The starting design was a 91-residue minibinder that lay against a ubiquitin-like domain-containing protein from Chloroflexota, making contact through a long loop and its helices.

Target sequence: MASIKVIIYDPTGSKKTPVELPGDVPMRRLIPALVSKMGLPTNQGANPITYRLDHRSSGKRLSDDESLADAGVQEDDILSLFPEVTAG

Starting design: SRALARELREALRIYRRLLEAEYGGEEEEEEEEDGVTVYETTEYDIDGLVEDTEFFIRAARRGEDMAAVRLFLSFLRHNIREARRRLRERQ

Co-folded model of the target and the binder:
Amino acid sequence: MASIKVIIYDPTGSKKTPVELPGDVPMRRLIPALVSKMGLPTNQGANPITYRLDHRSSGKRLSDDESLADAGVQEDDILSLFPEVTAG
Amino acid sequence: SRALARELREALRIYRRLLEAEYGGEEEEEEEEDGVTVYETTEYDIDGLVEDTEFFIRAARRGEDMAAVRLFLSFLRHNIREARRRLRERQ
């Protein structure tokens, strides 16, 4: 398993959590697993919350079809979790 | 919304006190799920917390991006619940 050790910033900017993530799994599968592992909420009331990862060093938001390897994420890079409410 | 700005400020006050009391990480987990492993100590950034929360307090007072403001508040409350749980388990 090719994994990459990165640092995850939580949505409030208060928590920096080192994690080891698979480098070859697309974001649409990786992000739900990460959110679940970190115990983050998946709903705000009746409204689902979806998450995106932003790659700090490149300034790019990782797309659903990208893996960390596809995006060029390196060891010890910082990824910020950004929540979005799907139904508005 | 003055009420929402007040809620944010109160949540900031509470969470900041909890983090200052806790100081240091205890959220190491060794479980794997789809290859995700969280196994190092979480670090807390109180300055980052204050900066982000003050930004959303100002947005709330101006009535801007209210869905984002409410979402941010929900994460503060989530983090408060977690911090309280951790402190209870230590005692």

The binder's loop ran alongside a target strand, forming backbone hydrogen bonds with the target's K16 and E20. On the binder's third helix, L71 and F75 covered a largely hydrophobic target patch around I49 and P83, while N79 reached the target loop carrying D10 and T12. All structures and binding effects described here are computed predictions, not measurements.

Each variant was compared with the parent sequence, meaning the best design up to that point. The first, E33N, replaced a loop glutamate that only grazed the target's A33. Predicted binding was about the same. The asparagine brushed target K37 instead, suggesting a peripheral position where charge mattered little.

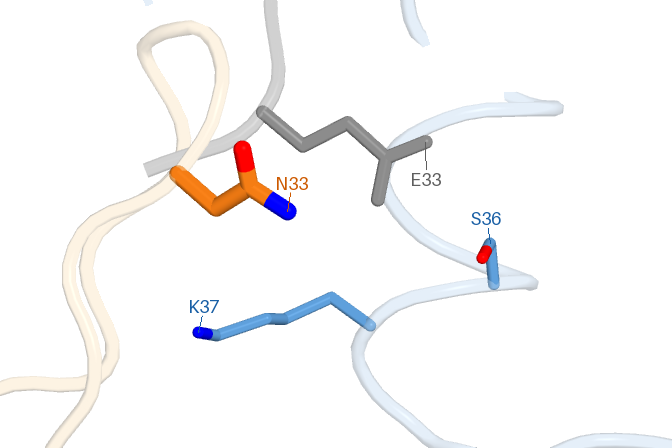
E33N near target S36 and K37, with the old side chain in gray, the new one in orange and target residues in blue. Dashes in these pictures mark polar contacts in a single prediction; a bond that most other predictions lack is treated as absent in the text.

N79A removed the third-helix amide that hydrogen-bonded to target D10 and T12. This variant was a poorer predicted binder, and it could not be placed on the target with confidence. An amide can both donate and accept hydrogen bonds, whereas alanine's methyl group does neither, so N79 probably helped fix the helix in place.

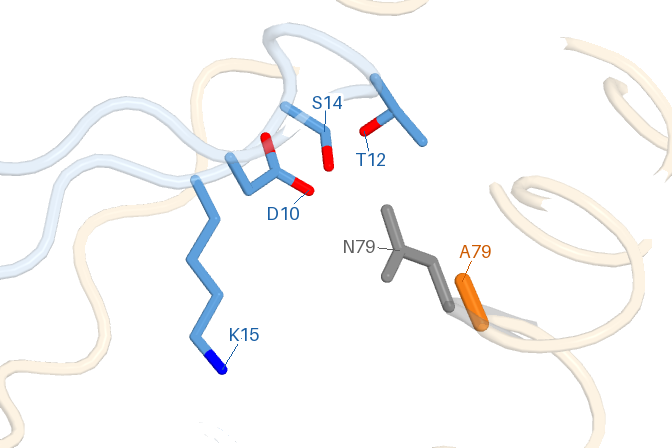
N79A with target D10, T12, S14 and K15.

Y39T and D52N came together. The loop tyrosine had rested against target E20 and hydrogen-bonded to it, and the second-helix aspartate had touched target T12. The pair scored above the parent sequence and was carried forward. T39 had no consistent contact, while N52 hydrogen-bonded to the backbone of target T12. Asparagine can donate to a backbone carbonyl as charged aspartate cannot, but this variant could not separate the two substitutions.

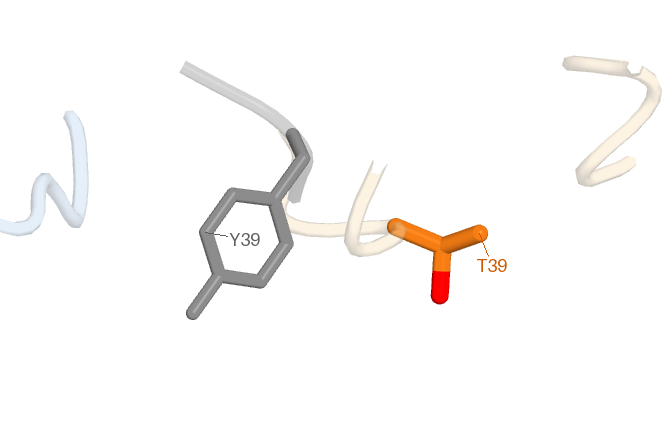
Y39T, with the old binder overlaid on the new pose.

F75M exchanged a third-helix ring nestled among target P11, L40, P41, Y51 and P83 for a flexible hydrophobic chain. Predicted binding hardly moved. Methionine kept the proline contacts but not those with L40 and Y51, so covering the prolines may have been enough.

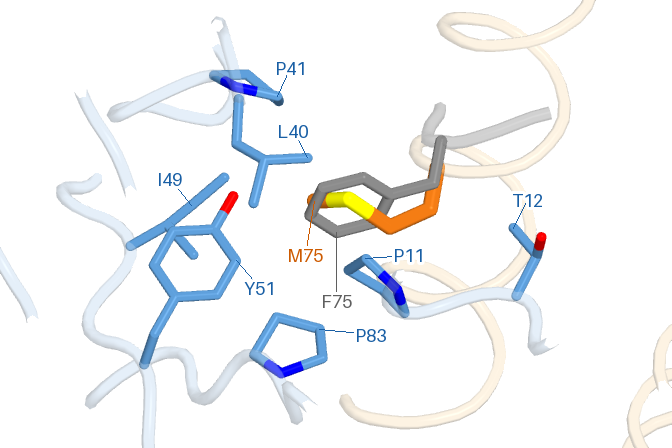
F75M among target P11, L40, P41, Y51 and P83.

R70F altered a third-helix residue joined to target Q44 by a backbone hydrogen bond. The variant scored level with the parent sequence. That bond survived, as might be expected when the side chain is not involved, although the binder's F75 lost touch with target L40.

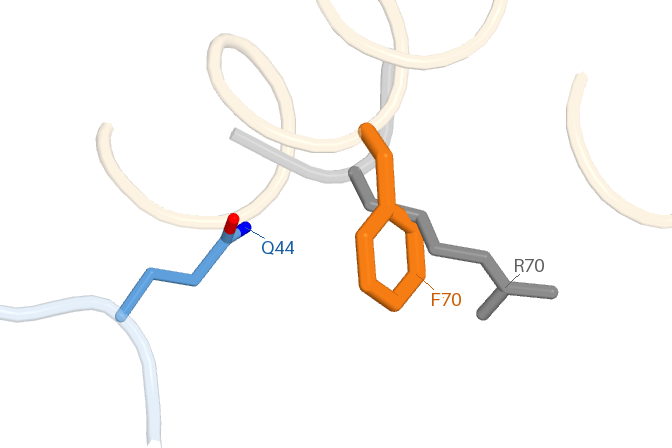
R70F beside target Q44.

T37R changed a loop threonine that had started out backbone-bonded to target E20 but had no consistent contact in the current parent sequence. The result was a far better predicted binder, and the arginine was kept. R37 restored the backbone hydrogen bond and added a salt bridge to the same glutamate. Its long, positive side chain probably held the loop against the target strand.

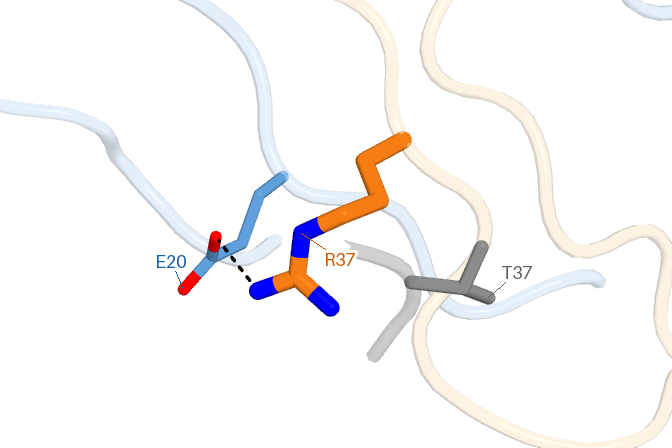
T37R and target E20, with the old binder overlaid on the new pose.

E40V replaced a loop glutamate that formed a salt bridge with target K5 and leaned on target P18. Predicted binding was weaker. Valine made no lasting contact, though the binder's E43 now lay against target K16. The branched side chain may have suited the local backbone shape poorly.

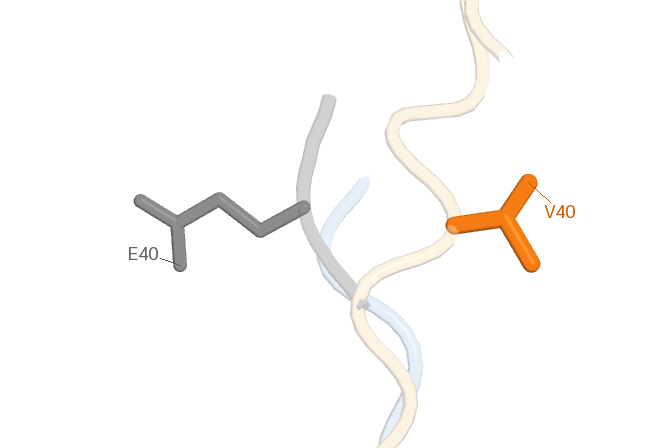
E40V, with the old binder overlaid on the new pose.

E43Q neutralized a loop residue whose backbone hydrogen-bonded to that of target K16. It scored about the same as the parent sequence. Glutamine preserved the bond, suggesting that the main chain mattered more here than the charge.

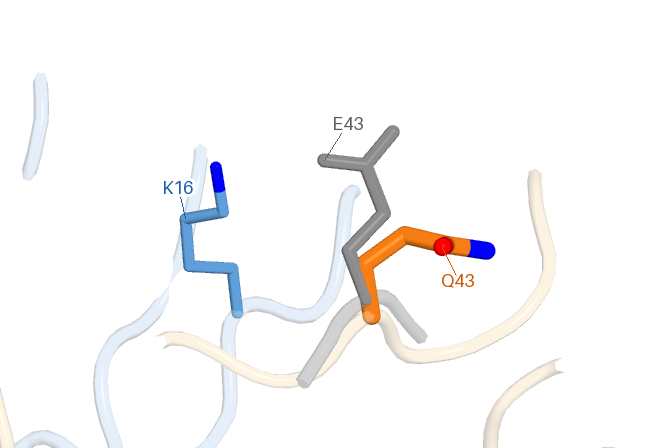
E43Q beside target K16.

R37N put a short, neutral amide in place of the arginine that held target E20 through both backbone and side chain. This was a far poorer predicted binder. Asparagine kept neither interaction. As with threonine earlier, the backbone bond seemed hard to sustain without a suitable side chain.

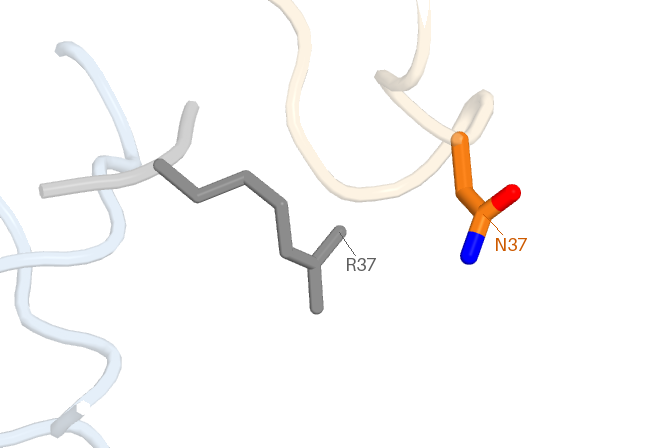
R37N, with the old binder overlaid on the new pose.

T39Y restored the original tyrosine. In the parent sequence containing R37, the threonine had settled against target V19 and E20 and hydrogen-bonded to the backbone of target P18. The reversion scored below that parent sequence. Tyrosine kept the backbone pairing with P18, touched target K5 and V19, and hydrogen-bonded to E20, but lost threonine's additional bond to the P18 backbone. A short hydroxyl side chain perhaps fitted this close pairing better than a bulky ring.

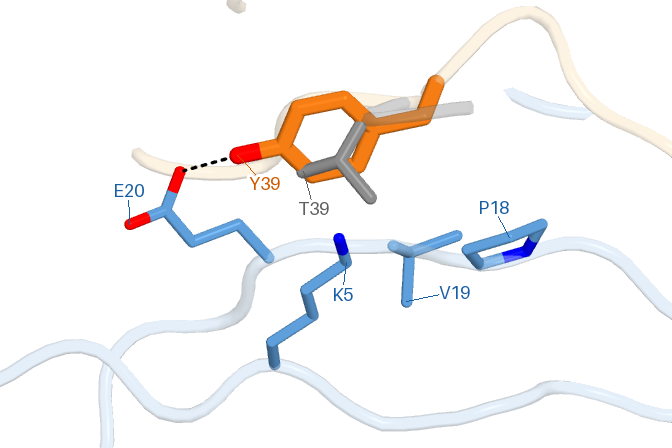
T39Y with target K5, P18, V19 and E20.

E40G removed the side chain that reached target K5 and P18. Predicted binding was stronger, and glycine joined the parent sequence. G40 only skimmed P18, but the binder's E43 came to rest on target K16 and its D45 on target Y9. Valine and glycine both gave up the salt bridge, so its loss cannot explain their opposite outcomes. Glycine's backbone freedom may have let the rest of the loop settle more closely.

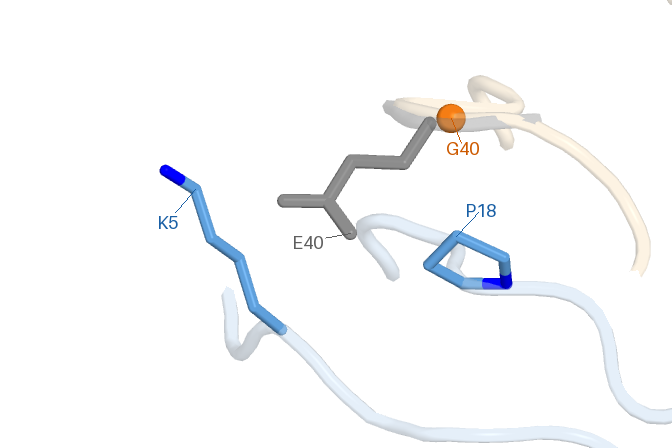
E40G with target K5 and P18.

E30P and F75M were then combined, changing a loop glutamate that grazed target K37 and the ring covering target P11, P41, Y51 and P83. Predicted binding was essentially unchanged. P30 had no regular contact, while M75 kept the target prolines and traded Y51 for I49. Elsewhere, the binder's E26 formed a salt bridge with target K15 and its H78 bonded to the backbone of target G39, with no net benefit. Methionine again appeared tolerable.

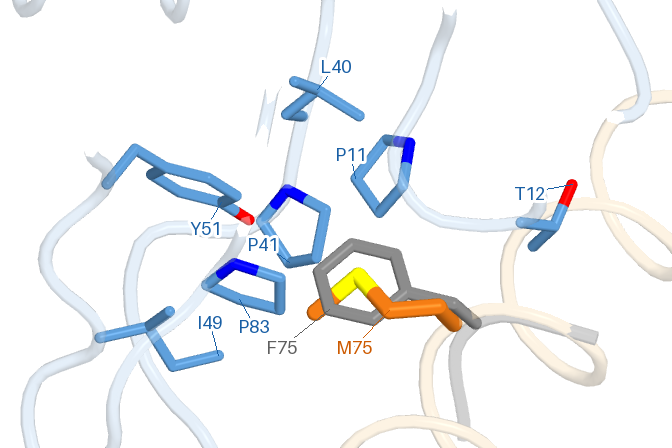
F75M among target P11, P41, I49, Y51 and P83.

Y15M replaced a first-helix tyrosine that lay against target S14 and hydrogen-bonded to it. The variant was a poorer predicted binder. Methionine found no stable contact, probably because it offered neither the hydroxyl nor the broad ring that had met the serine.

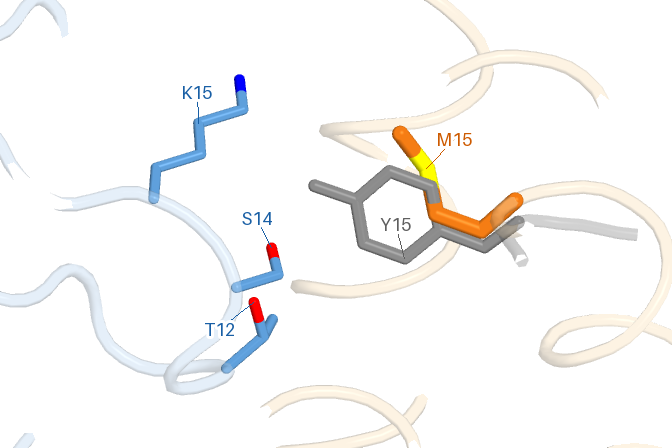
Y15M near target T12, S14 and K15.

L19A and N52A shortened a first-helix leucine that brushed target S14 and the asparagine bonded to the backbone of target T12. Together they scored below the parent sequence. A19 made no consistent contact and A52 only grazed T12. The binder's S74 gained a hydrogen bond to target Q44, while its L71 left target I49. Losing the N52 bond is a plausible cause, but the leucine could also have mattered.

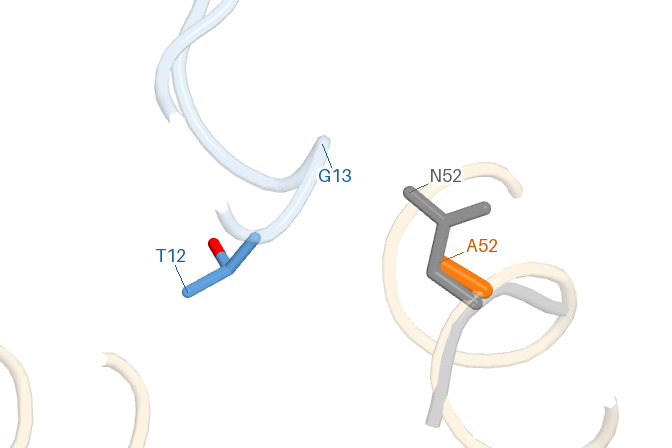
N52A with target T12 and G13.

Y44F removed the hydroxyl from a loop ring resting on target K15. Predicted binding stayed about level. Phenylalanine lay against the same lysine, so the ring apparently sufficed.

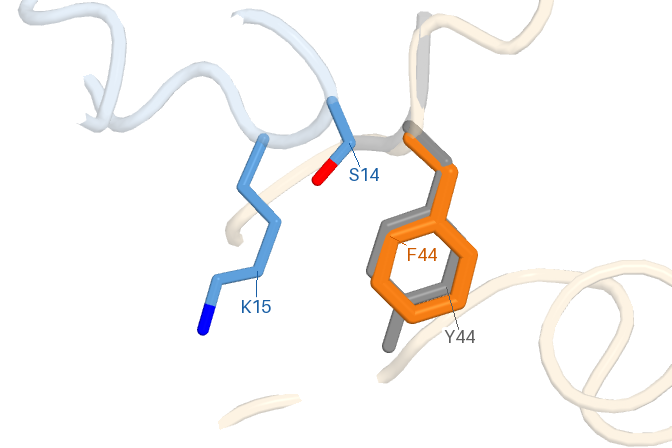
Y44F with target S14 and K15.

G35L and F75L placed leucines at a loop glycine that skimmed target E20, L21 and P22, and at the phenylalanine over the target's prolines and Y51. Predicted binding was weaker. L35 met target V25 and A33, while L75 kept the prolines but lost Y51. Among other shifts, the binder's D34 left target A33, and its E43 exchanged close packing for a salt bridge with target K16. Methionine had lost Y51 without penalty, so a stiffer loop might be responsible, though neither leucine was tested alone.

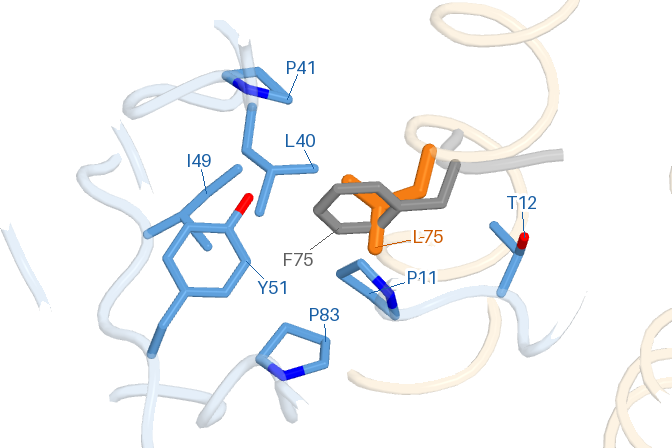
F75L among target P11, P41, Y51 and P83.

L19H and R37H introduced histidines for the leucine near target S14 and the arginine paired with target E20. The variant scored far below the parent sequence. H19 had no lasting contact, and H37 kept the backbone bond but lost the salt bridge. The binder's D45 also left target Y9. Histidine is shorter than arginine and mostly neutral, so the result fits a need for positive charge at 37, although L19H may have contributed.

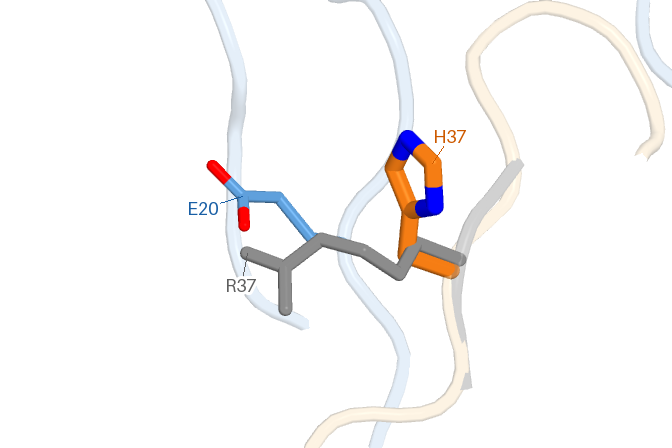
R37H beside target E20.

S74Q lengthened a third-helix serine that only just reached target Q44. Predicted binding was little changed. Glutamine lay against Q44 and hydrogen-bonded to it and to the backbone of target N43. These new contacts do not explain the flat result.

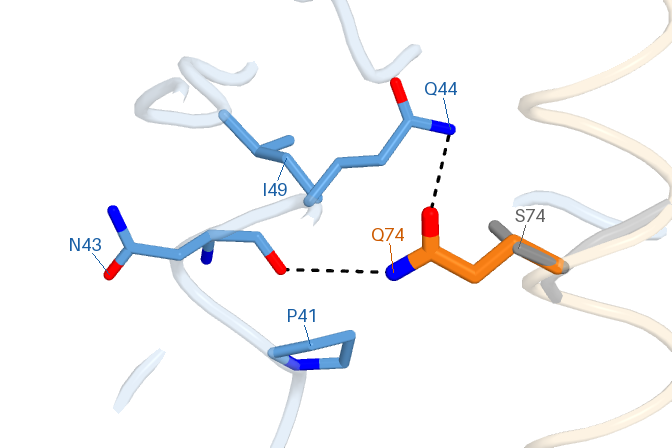
S74Q with target P41, N43, Q44 and I49.

The best design overall carried T37R, Y39T, E40G and D52N. It was a far better predicted binder than the starting design, with a confidently modelled interface.

Final design: SRALARELREALRIYRRLLEAEYGGEEEEEEEEDGVRVTGTTEYDIDGLVENTEFFIRAARRGEDMAAVRLFLSFLRHNIREARRRLRERQ

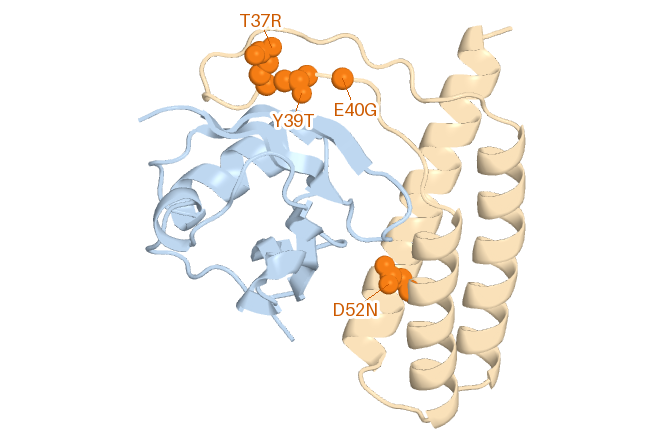
The final complex, with the target in pale blue, the binder in pale orange and side chains that differ from the start as orange spheres.

Against this target, the predictions favor a binder loop that pairs closely with the strand from K16 to E20. The clearest preference is for arginine at binder position 37, opposite target E20, supported by threonine at 39 and glycine at 40. The target's loop from D10 to S14 appears to want hydrogen-bonding partners, namely the binder's N79 and Y15, and possibly N52, which was never changed alone.

The modelled hydrophobic contacts come from binder V36 against the target's L21, A33 and L34, from L71 near target I49 and P83, and from phenylalanine or methionine at 75 over the target's prolines. Either tyrosine or phenylalanine serves at binder position 44, and positions 33, 43, 70 and 74 tolerated the substitutions tried. The predictions argue against short neutral residues at 37, tyrosine at 39, valine at 40, and removing the hydrogen-bonding side chains at 15 and 79.